Biochemist: What surface does this nanobody cover on its target, a tail assembly chaperone? Both chains are numbered sequentially, with no antibody numbering scheme.

Target: MTAFTLDDIRAYAEEKYADVTITLPDAERESGEFKVVMLNPLRLGKEARDEVSRLQAVLDKNKDADEEDDVDQEAVLREVLGTVCERPIQGEKLNAALSDLTMVAAVFDKYTKGTSAGEA

Starting nanobody: QVQLVESGGGLVQAGGSLRLSCAASGFTSGILLDAWFRRAPGKEREFVAAIEYFFGNTFYTDSVKGRFTISRDHAKNTVSLQMNSLRPEDTAVYYCATKIVLRKGKYWGQGTRVTVSA

Computed backbone of the complex, before any changes:
Amino acid sequence: MTAFTLDDIRAYAEEKYADVTITLPDAERESGEFKVVMLNPLRLGKEARDEVSRLQAVLDKNKDADEEDDVDQEAVLREVLGTVCERPIQGEKLNAALSDLTMVAAVFDKYTKGTSAGEA
Amino acid sequence: QVQLVESGGGLVQAGGSLRLSCAASGFTSGILLDAWFRRAPGKEREFVAAIEYFFGNTFYTDSVKGRFTISRDHAKNTVSLQMNSLRPEDTAVYYCATKIVLRKGKYWGQGTRVTVSA
Repeated sequence: MTAFTLDDIRAYAEEKYADVTITLPDAERESGEFKVVMLNPLRLGKEARDEVSRLQAVLDKNKDADEEDDVDQEAVLREVLGTVCERPIQGEKLNAALSDLTMVAAVFDKYTKGTSAGEA
Repeated sequence: QVQLVESGGGLVQAGGSLRLSCAASGFTSGILLDAWFRRAPGKEREFVAAIEYFFGNTFYTDSVKGRFTISRDHAKNTVSLQMNSLRPEDTAVYYCATKIVLRKGKYWGQGTRVTVSA
């Protein structure tokens, strides 16, 4: 019958608006693993939110046309994935581990579905 | 291969409403943006609305702002277009389109016809 505490609110928010975690192999660490945390969009700082918005606008450049653009989708998506990481080194290690566009696409899909990013 | 199927079109009187749906099937990972376009008789296909996948921002052509609403259901892999206060000039075949990471172009549905009578 105790009150709903600030810790209770935080735990609820973390569960409901989860970040996405990816574990990379890293033989230099005692655990053998390096943890990458990609922040839920609601937890991004202003600078990161502004940068993701700018990058999304580049991806959306021809949203209103039939024709292709010459946007390098892979490069832009890698910048997005790096920008949403909790720490810059996580973004660097994540991008180094993603050897091709199909891996970039898979991580992007996991991120958007895992954070419910873009759900209206 | 992504397949898009539109539904919900029909005949409606001016001032009425329709809700279009677009169901996606096949490989749907890495979706960047979903959109609706339309093609009126004798005209080129034109943009109507879009929703992007990072923040869910929506975009509309000026003539439909305030009347049409695009939305997405991740669980059902569907995108919808709620069309209110319909006008005869909204008469067109409506197409959904999806832009995904793995492809440079958009995938297109085959269209659903909307006819708005005066």

Structural biologist: It covers a largely helical face, where hydrophobic target residues such as V52, L77, V80 and F108 lie among polar ones, and a neighbouring charged loop running from K61 to D69. All the structures and outcomes here are computed predictions, with no experimental test behind them.

Biochemist: What does the replacement F55Y do in the binder's CDR2?

Structural biologist: It ranks far lower than the start. F55 rests against the target's P41 and V52, whereas the tyrosine variant has no reliable placement. The added hydroxyl may be costly to bury beside those nonpolar side chains.

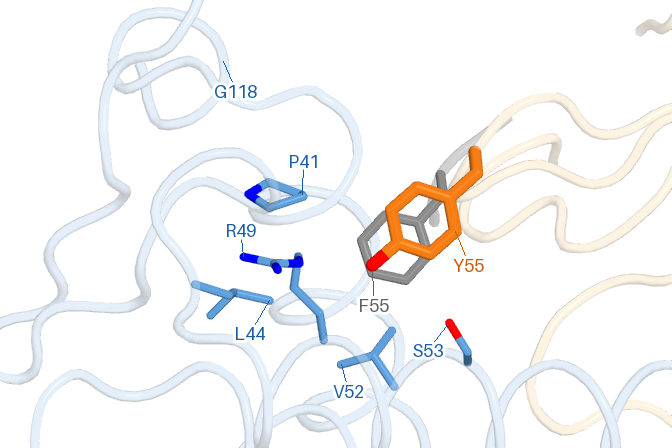
F55Y, with the old side chain gray, the new one orange, and target residues including P41, R49 and V52 blue. The close-ups each come from a single predicted structure, whose polar contacts are dashed; the text goes by what most predictions agree on, which may be fewer bonds.

Biochemist: And V101W, in CDR3?

Structural biologist: That comes out behind. Valine fits against the target's L77, A105 and F108. Tryptophan is hydrophobic too but probably too bulky, although its position is too uncertain to confirm a clash.

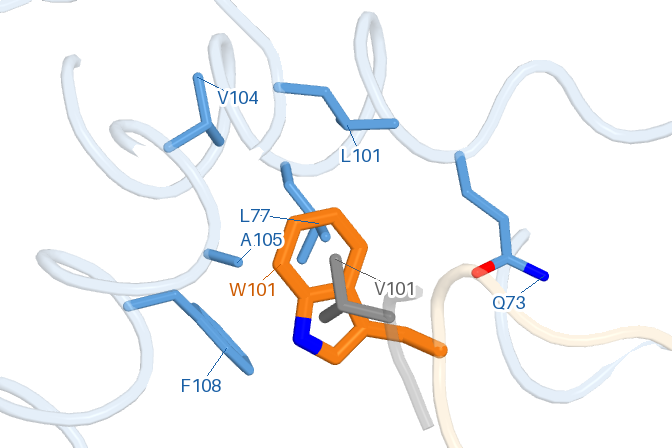
V101W among target residues L77, A105 and F108.

Biochemist: Suppose S29D in CDR1 comes with Y53A and F54D in CDR2.

Structural biologist: The modelled interface deteriorates sharply. Beforehand, S29 has no consistent partner, Y53 grazes the target's T112, A117 and G118, and F54 lies against V52, Q56, V80 and F108. Afterwards no dependable pose emerges. Aspartate in that mostly hydrophobic patch is a plausible cause, but the three effects cannot be separated.

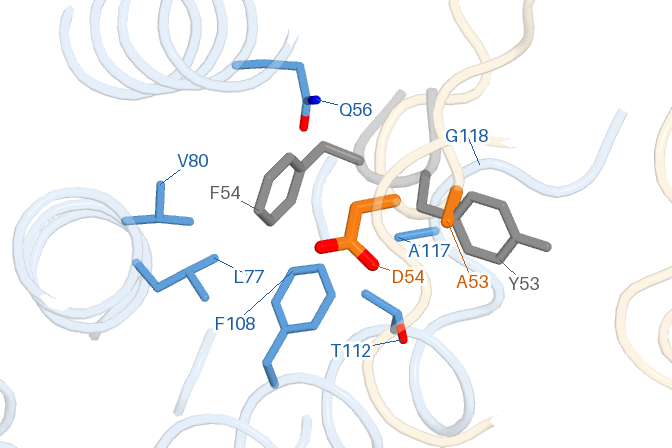
F54D and Y53A laid onto the earlier design's pose, near target residues V80, F108 and T112.

Biochemist: What about F54R alone?

Structural biologist: It also falls far behind. The ring that meets the target's V80 and F108 is gone, and the binder cannot be placed with confidence. Together with the previous round, this suggests that the patch takes poorly to either charge.

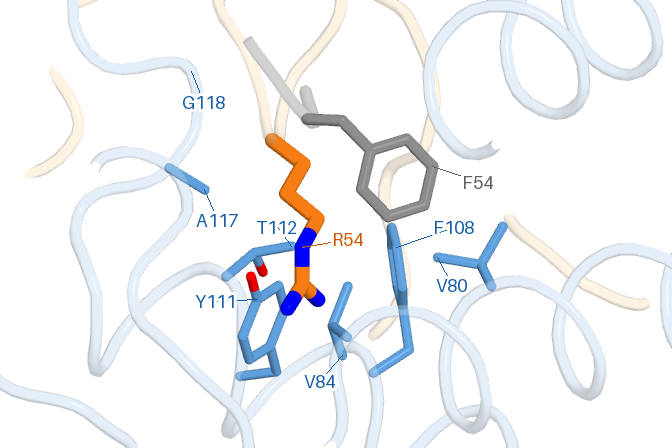
F54R laid onto the earlier design's pose, beside target residues V80, F108 and Y111.

Biochemist: How do I51M and F59W in CDR2 fare with K104L in CDR3?

Structural biologist: They rank much lower. Originally I51 makes no steady target contact, F59 leans on the target's K63, and K104 only brushes E68. The variant's pose is unresolved, and those sparse contacts don't explain the loss.

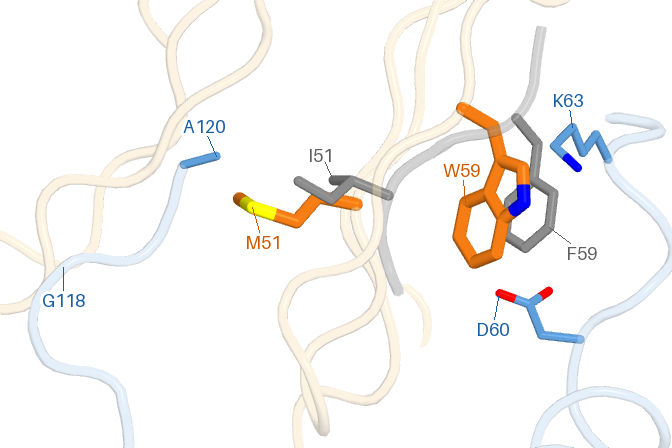
F59W and I51M, with target residues including D60 and K63.

Biochemist: And S29A and L33N in CDR1, together with V101Y?

Structural biologist: The prediction puts them far behind. L33 normally touches the target's K63, and V101 sits against L77, A105 and F108, but no trustworthy arrangement remains. Tyrosine may crowd that site, as tryptophan seems to, though either accompanying replacement could contribute.

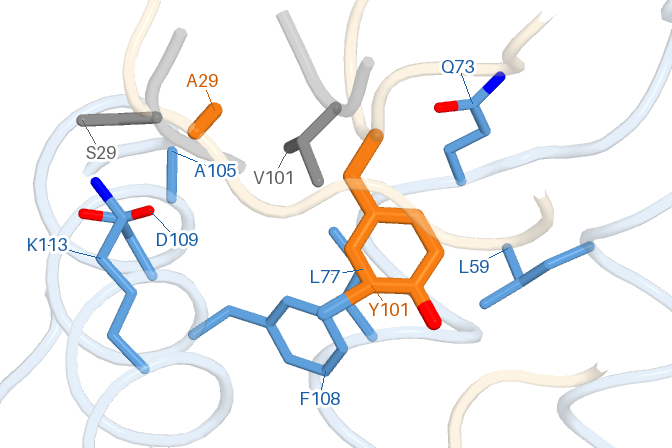
V101Y and S29A, with target residues L77, A105, F108 and D109.

Biochemist: What happens with L33H by itself?

Structural biologist: It ranks about level, so the start remains the best design so far. Histidine keeps leucine's contact with the target's K63 and adds hydrogen bonds to D60 and E68. Elsewhere, binder K99 loses its hydrogen bond to the target's L59 backbone, and binder E52 comes near the similarly charged D60. Gains and losses may cancel.

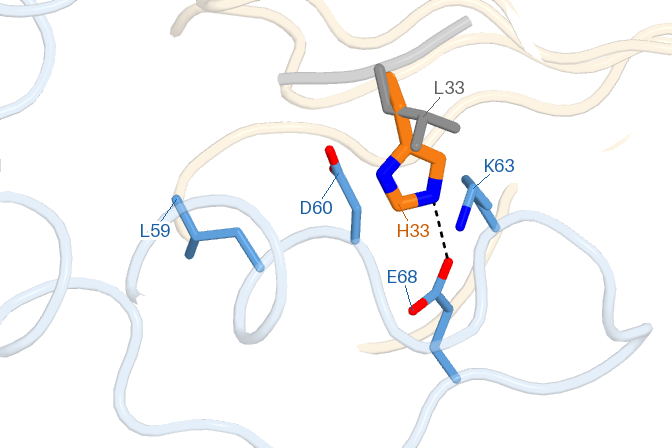
L33H beside target residues D60, K63 and E68.

Biochemist: How does K106A in CDR3 compare?

Structural biologist: It ranks far lower. The lysine hydrogen-bonds to the backbone of the target's N62 and A65 and lies along K63. Alanine's side chain can make no such bonds, and the variant lacks a convincing pose, so lysine probably helps hold that loop.

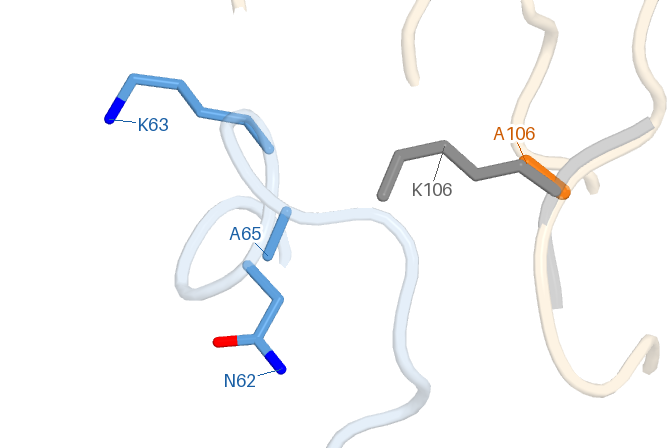
K106A laid onto the earlier design's pose, with target residues N62, K63 and A65.

Biochemist: And E52F, in CDR2?

Structural biologist: The modelled interface deteriorates badly. Glutamate sits against the target's Q56, while the phenylalanine variant cannot be reliably positioned. A large nonpolar ring may be ill suited to this polar spot.

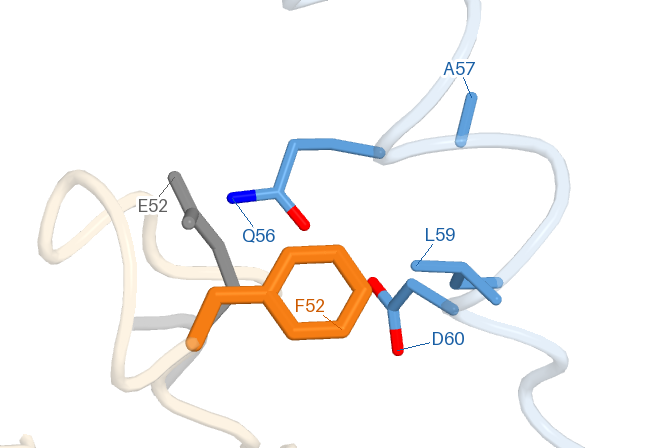
E52F near target residues Q56, L59 and D60.

Biochemist: What does L102F do in CDR3?

Structural biologist: It comes out ahead and becomes the best design so far. Leucine reaches the target's L101 and A105. Phenylalanine keeps both and extends to Q73, E74, L77 and V104, with a backbone hydrogen bond to Q73. The ring appears to fill space between helices that leucine leaves open.

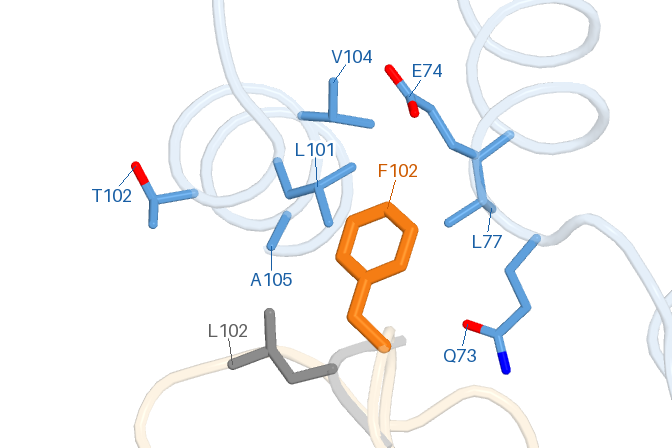
L102F among target residues Q73, L77, L101 and V104.

Biochemist: With F102 in place, what about S29I?

Structural biologist: The modelled interface improves greatly, and I29 is carried forward. Serine only skims the target's A105, whereas isoleucine settles against D109. Its binder neighbours T28 and G30 gain backbone hydrogen bonds to K113 and D109, respectively. The branched side chain may steady CDR1 along this helix.

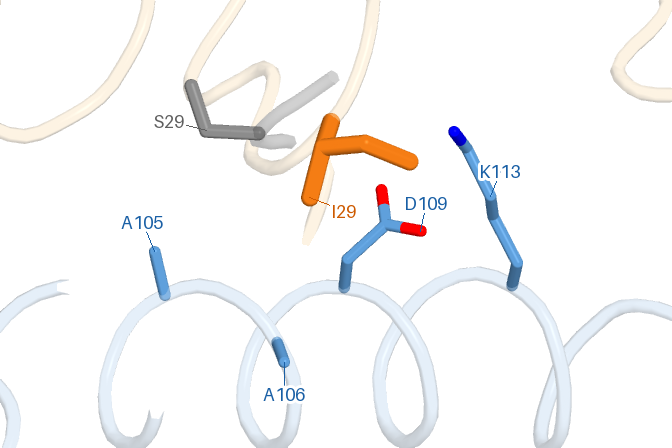
S29I beside target residues A105, D109 and K113.

Biochemist: On that background, how do E52D, F54I and the CDR3 replacement G105K fare?

Structural biologist: Together they rank higher, and all three join the best design so far. D52 adds a hydrogen bond to the target's Q56, though it stays near the negative D60. I54 gives up the ring's contacts with L59, Y111 and T112, but keeps Q56, V80 and F108 and reaches V52. It and binder F55 both gain backbone hydrogen bonds to Q56. K105 loses glycine's backbone hydrogen bond to the target's E68 and hardly reaches D66. A closer fit around Q56 may be the benefit, but no single replacement can take the credit.

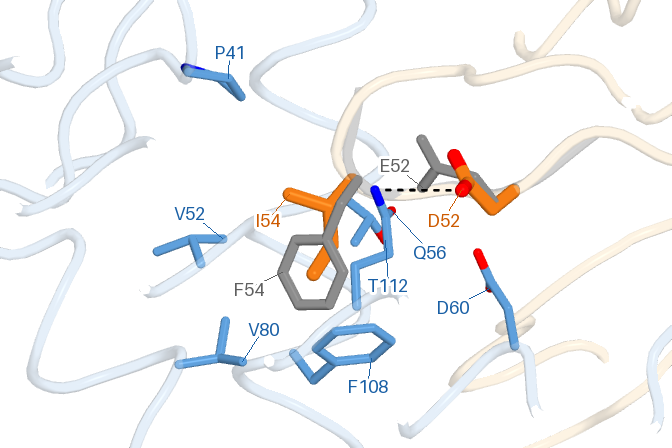
F54I and E52D, with target residues V52, Q56, D60 and F108.

Biochemist: What does F55H do from there?

Structural biologist: It drops far behind. By now F55 contacts the target's P41, R49, V52, S53 and Q56, while histidine leaves the pose uncertain. As with tyrosine, a more polar ring seems a poor match.

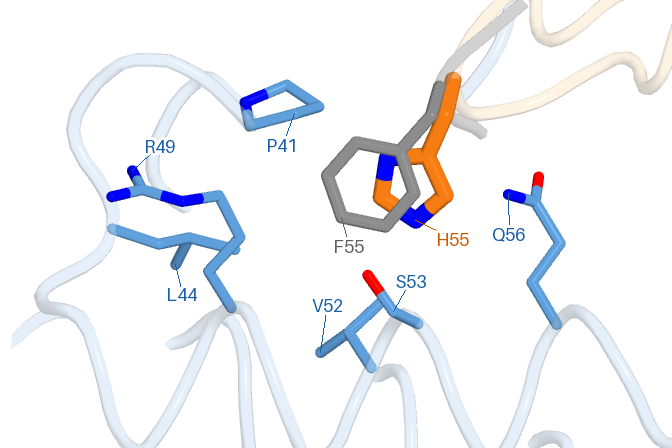
F55H laid onto the earlier design's pose, among target residues P41, R49, V52 and S53.

Biochemist: And L33E?

Structural biologist: That ranks much lower. Leucine lies against the target's D60 and K63, and the glutamate variant has no credible placement. Although glutamate might pair with K63, repulsion from D60 and E68 could outweigh that, which would fit the tolerance for a mostly neutral histidine.

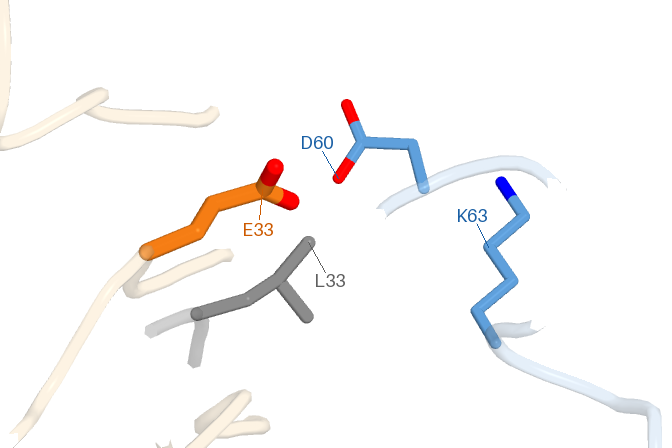
L33E beside target residues D60 and K63.

Biochemist: What about combining F55L, F59E and F102S?

Structural biologist: The modelled interface deteriorates severely. L55 keeps the target's P41, V52 and S53 but loses R49 and Q56. S102 retains only the backbone hydrogen bond to Q73, shedding all the ring's packing. E59 still touches K63 and adds a salt bridge to it. Lost packing probably outweighs the new charge pair, though the individual costs are unknown.

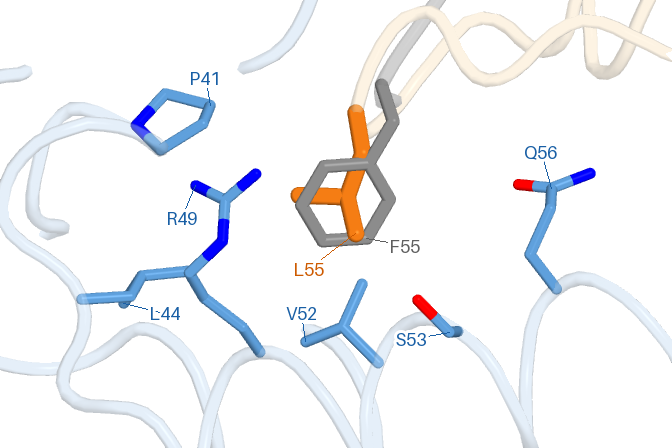
F55L among target residues P41, R49, V52 and Q56.

Biochemist: How does D52H fare?

Structural biologist: It comes out behind, so D52 stays. Histidine removes the like-charge pairing with the target's D60 and hydrogen-bonds to it instead of Q56. Meanwhile, binder I54 loses its V52 contact and its backbone hydrogen bond to Q56. Preserving the bonds to Q56 may matter more than relieving the repulsion.

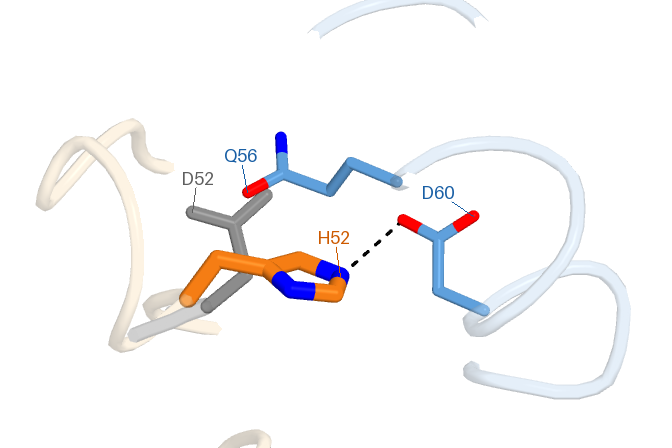
D52H with target residues Q56 and D60.

Biochemist: Which design is best overall?

Structural biologist: The one carrying S29I, E52D, F54I, L102F and G105K. It ranks far higher than the start, and its interface is confidently predicted.

Final nanobody: QVQLVESGGGLVQAGGSLRLSCAASGFTIGILLDAWFRRAPGKEREFVAAIDYIFGNTFYTDSVKGRFTISRDHAKNTVSLQMNSLRPEDTAVYYCATKIVFRKKKYWGQGTRVTVSA

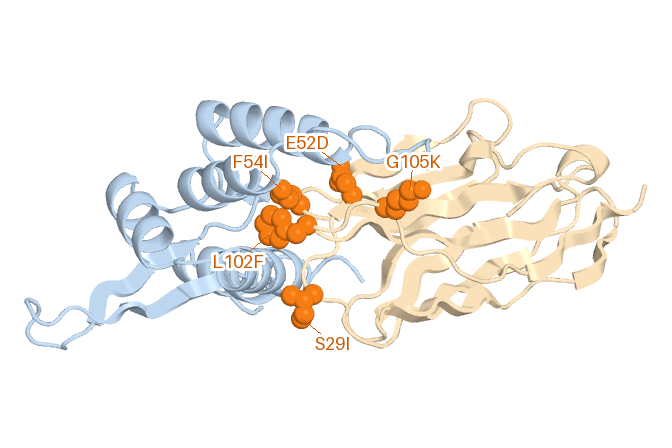
The whole final complex, with the target pale blue, the binder pale orange and side chains that differ from the start as orange spheres.

Biochemist: So what does this target want from a binder?

Structural biologist: The predictions favor hydrophobic side chains sized to each site on the helices: phenylalanine at binder positions 55 and 102, a compact valine at 101, isoleucine or phenylalanine at 54, and isoleucine at 29. Around these they favor polar anchors, with D52 bonding to the target's Q56 and K106 to the loop backbone. Binder R45 and K99 also form salt bridges to that loop, though no round tests them. Position 33 accepts leucine or histidine.

They disfavor charge at 54, more polar rings at 55, bulky aromatics at 101, phenylalanine or histidine at 52, glutamate at 33, and trimming K106 to alanine. In these models, a new hydrogen bond or salt bridge is no guarantee of improvement when other contacts are lost along the way.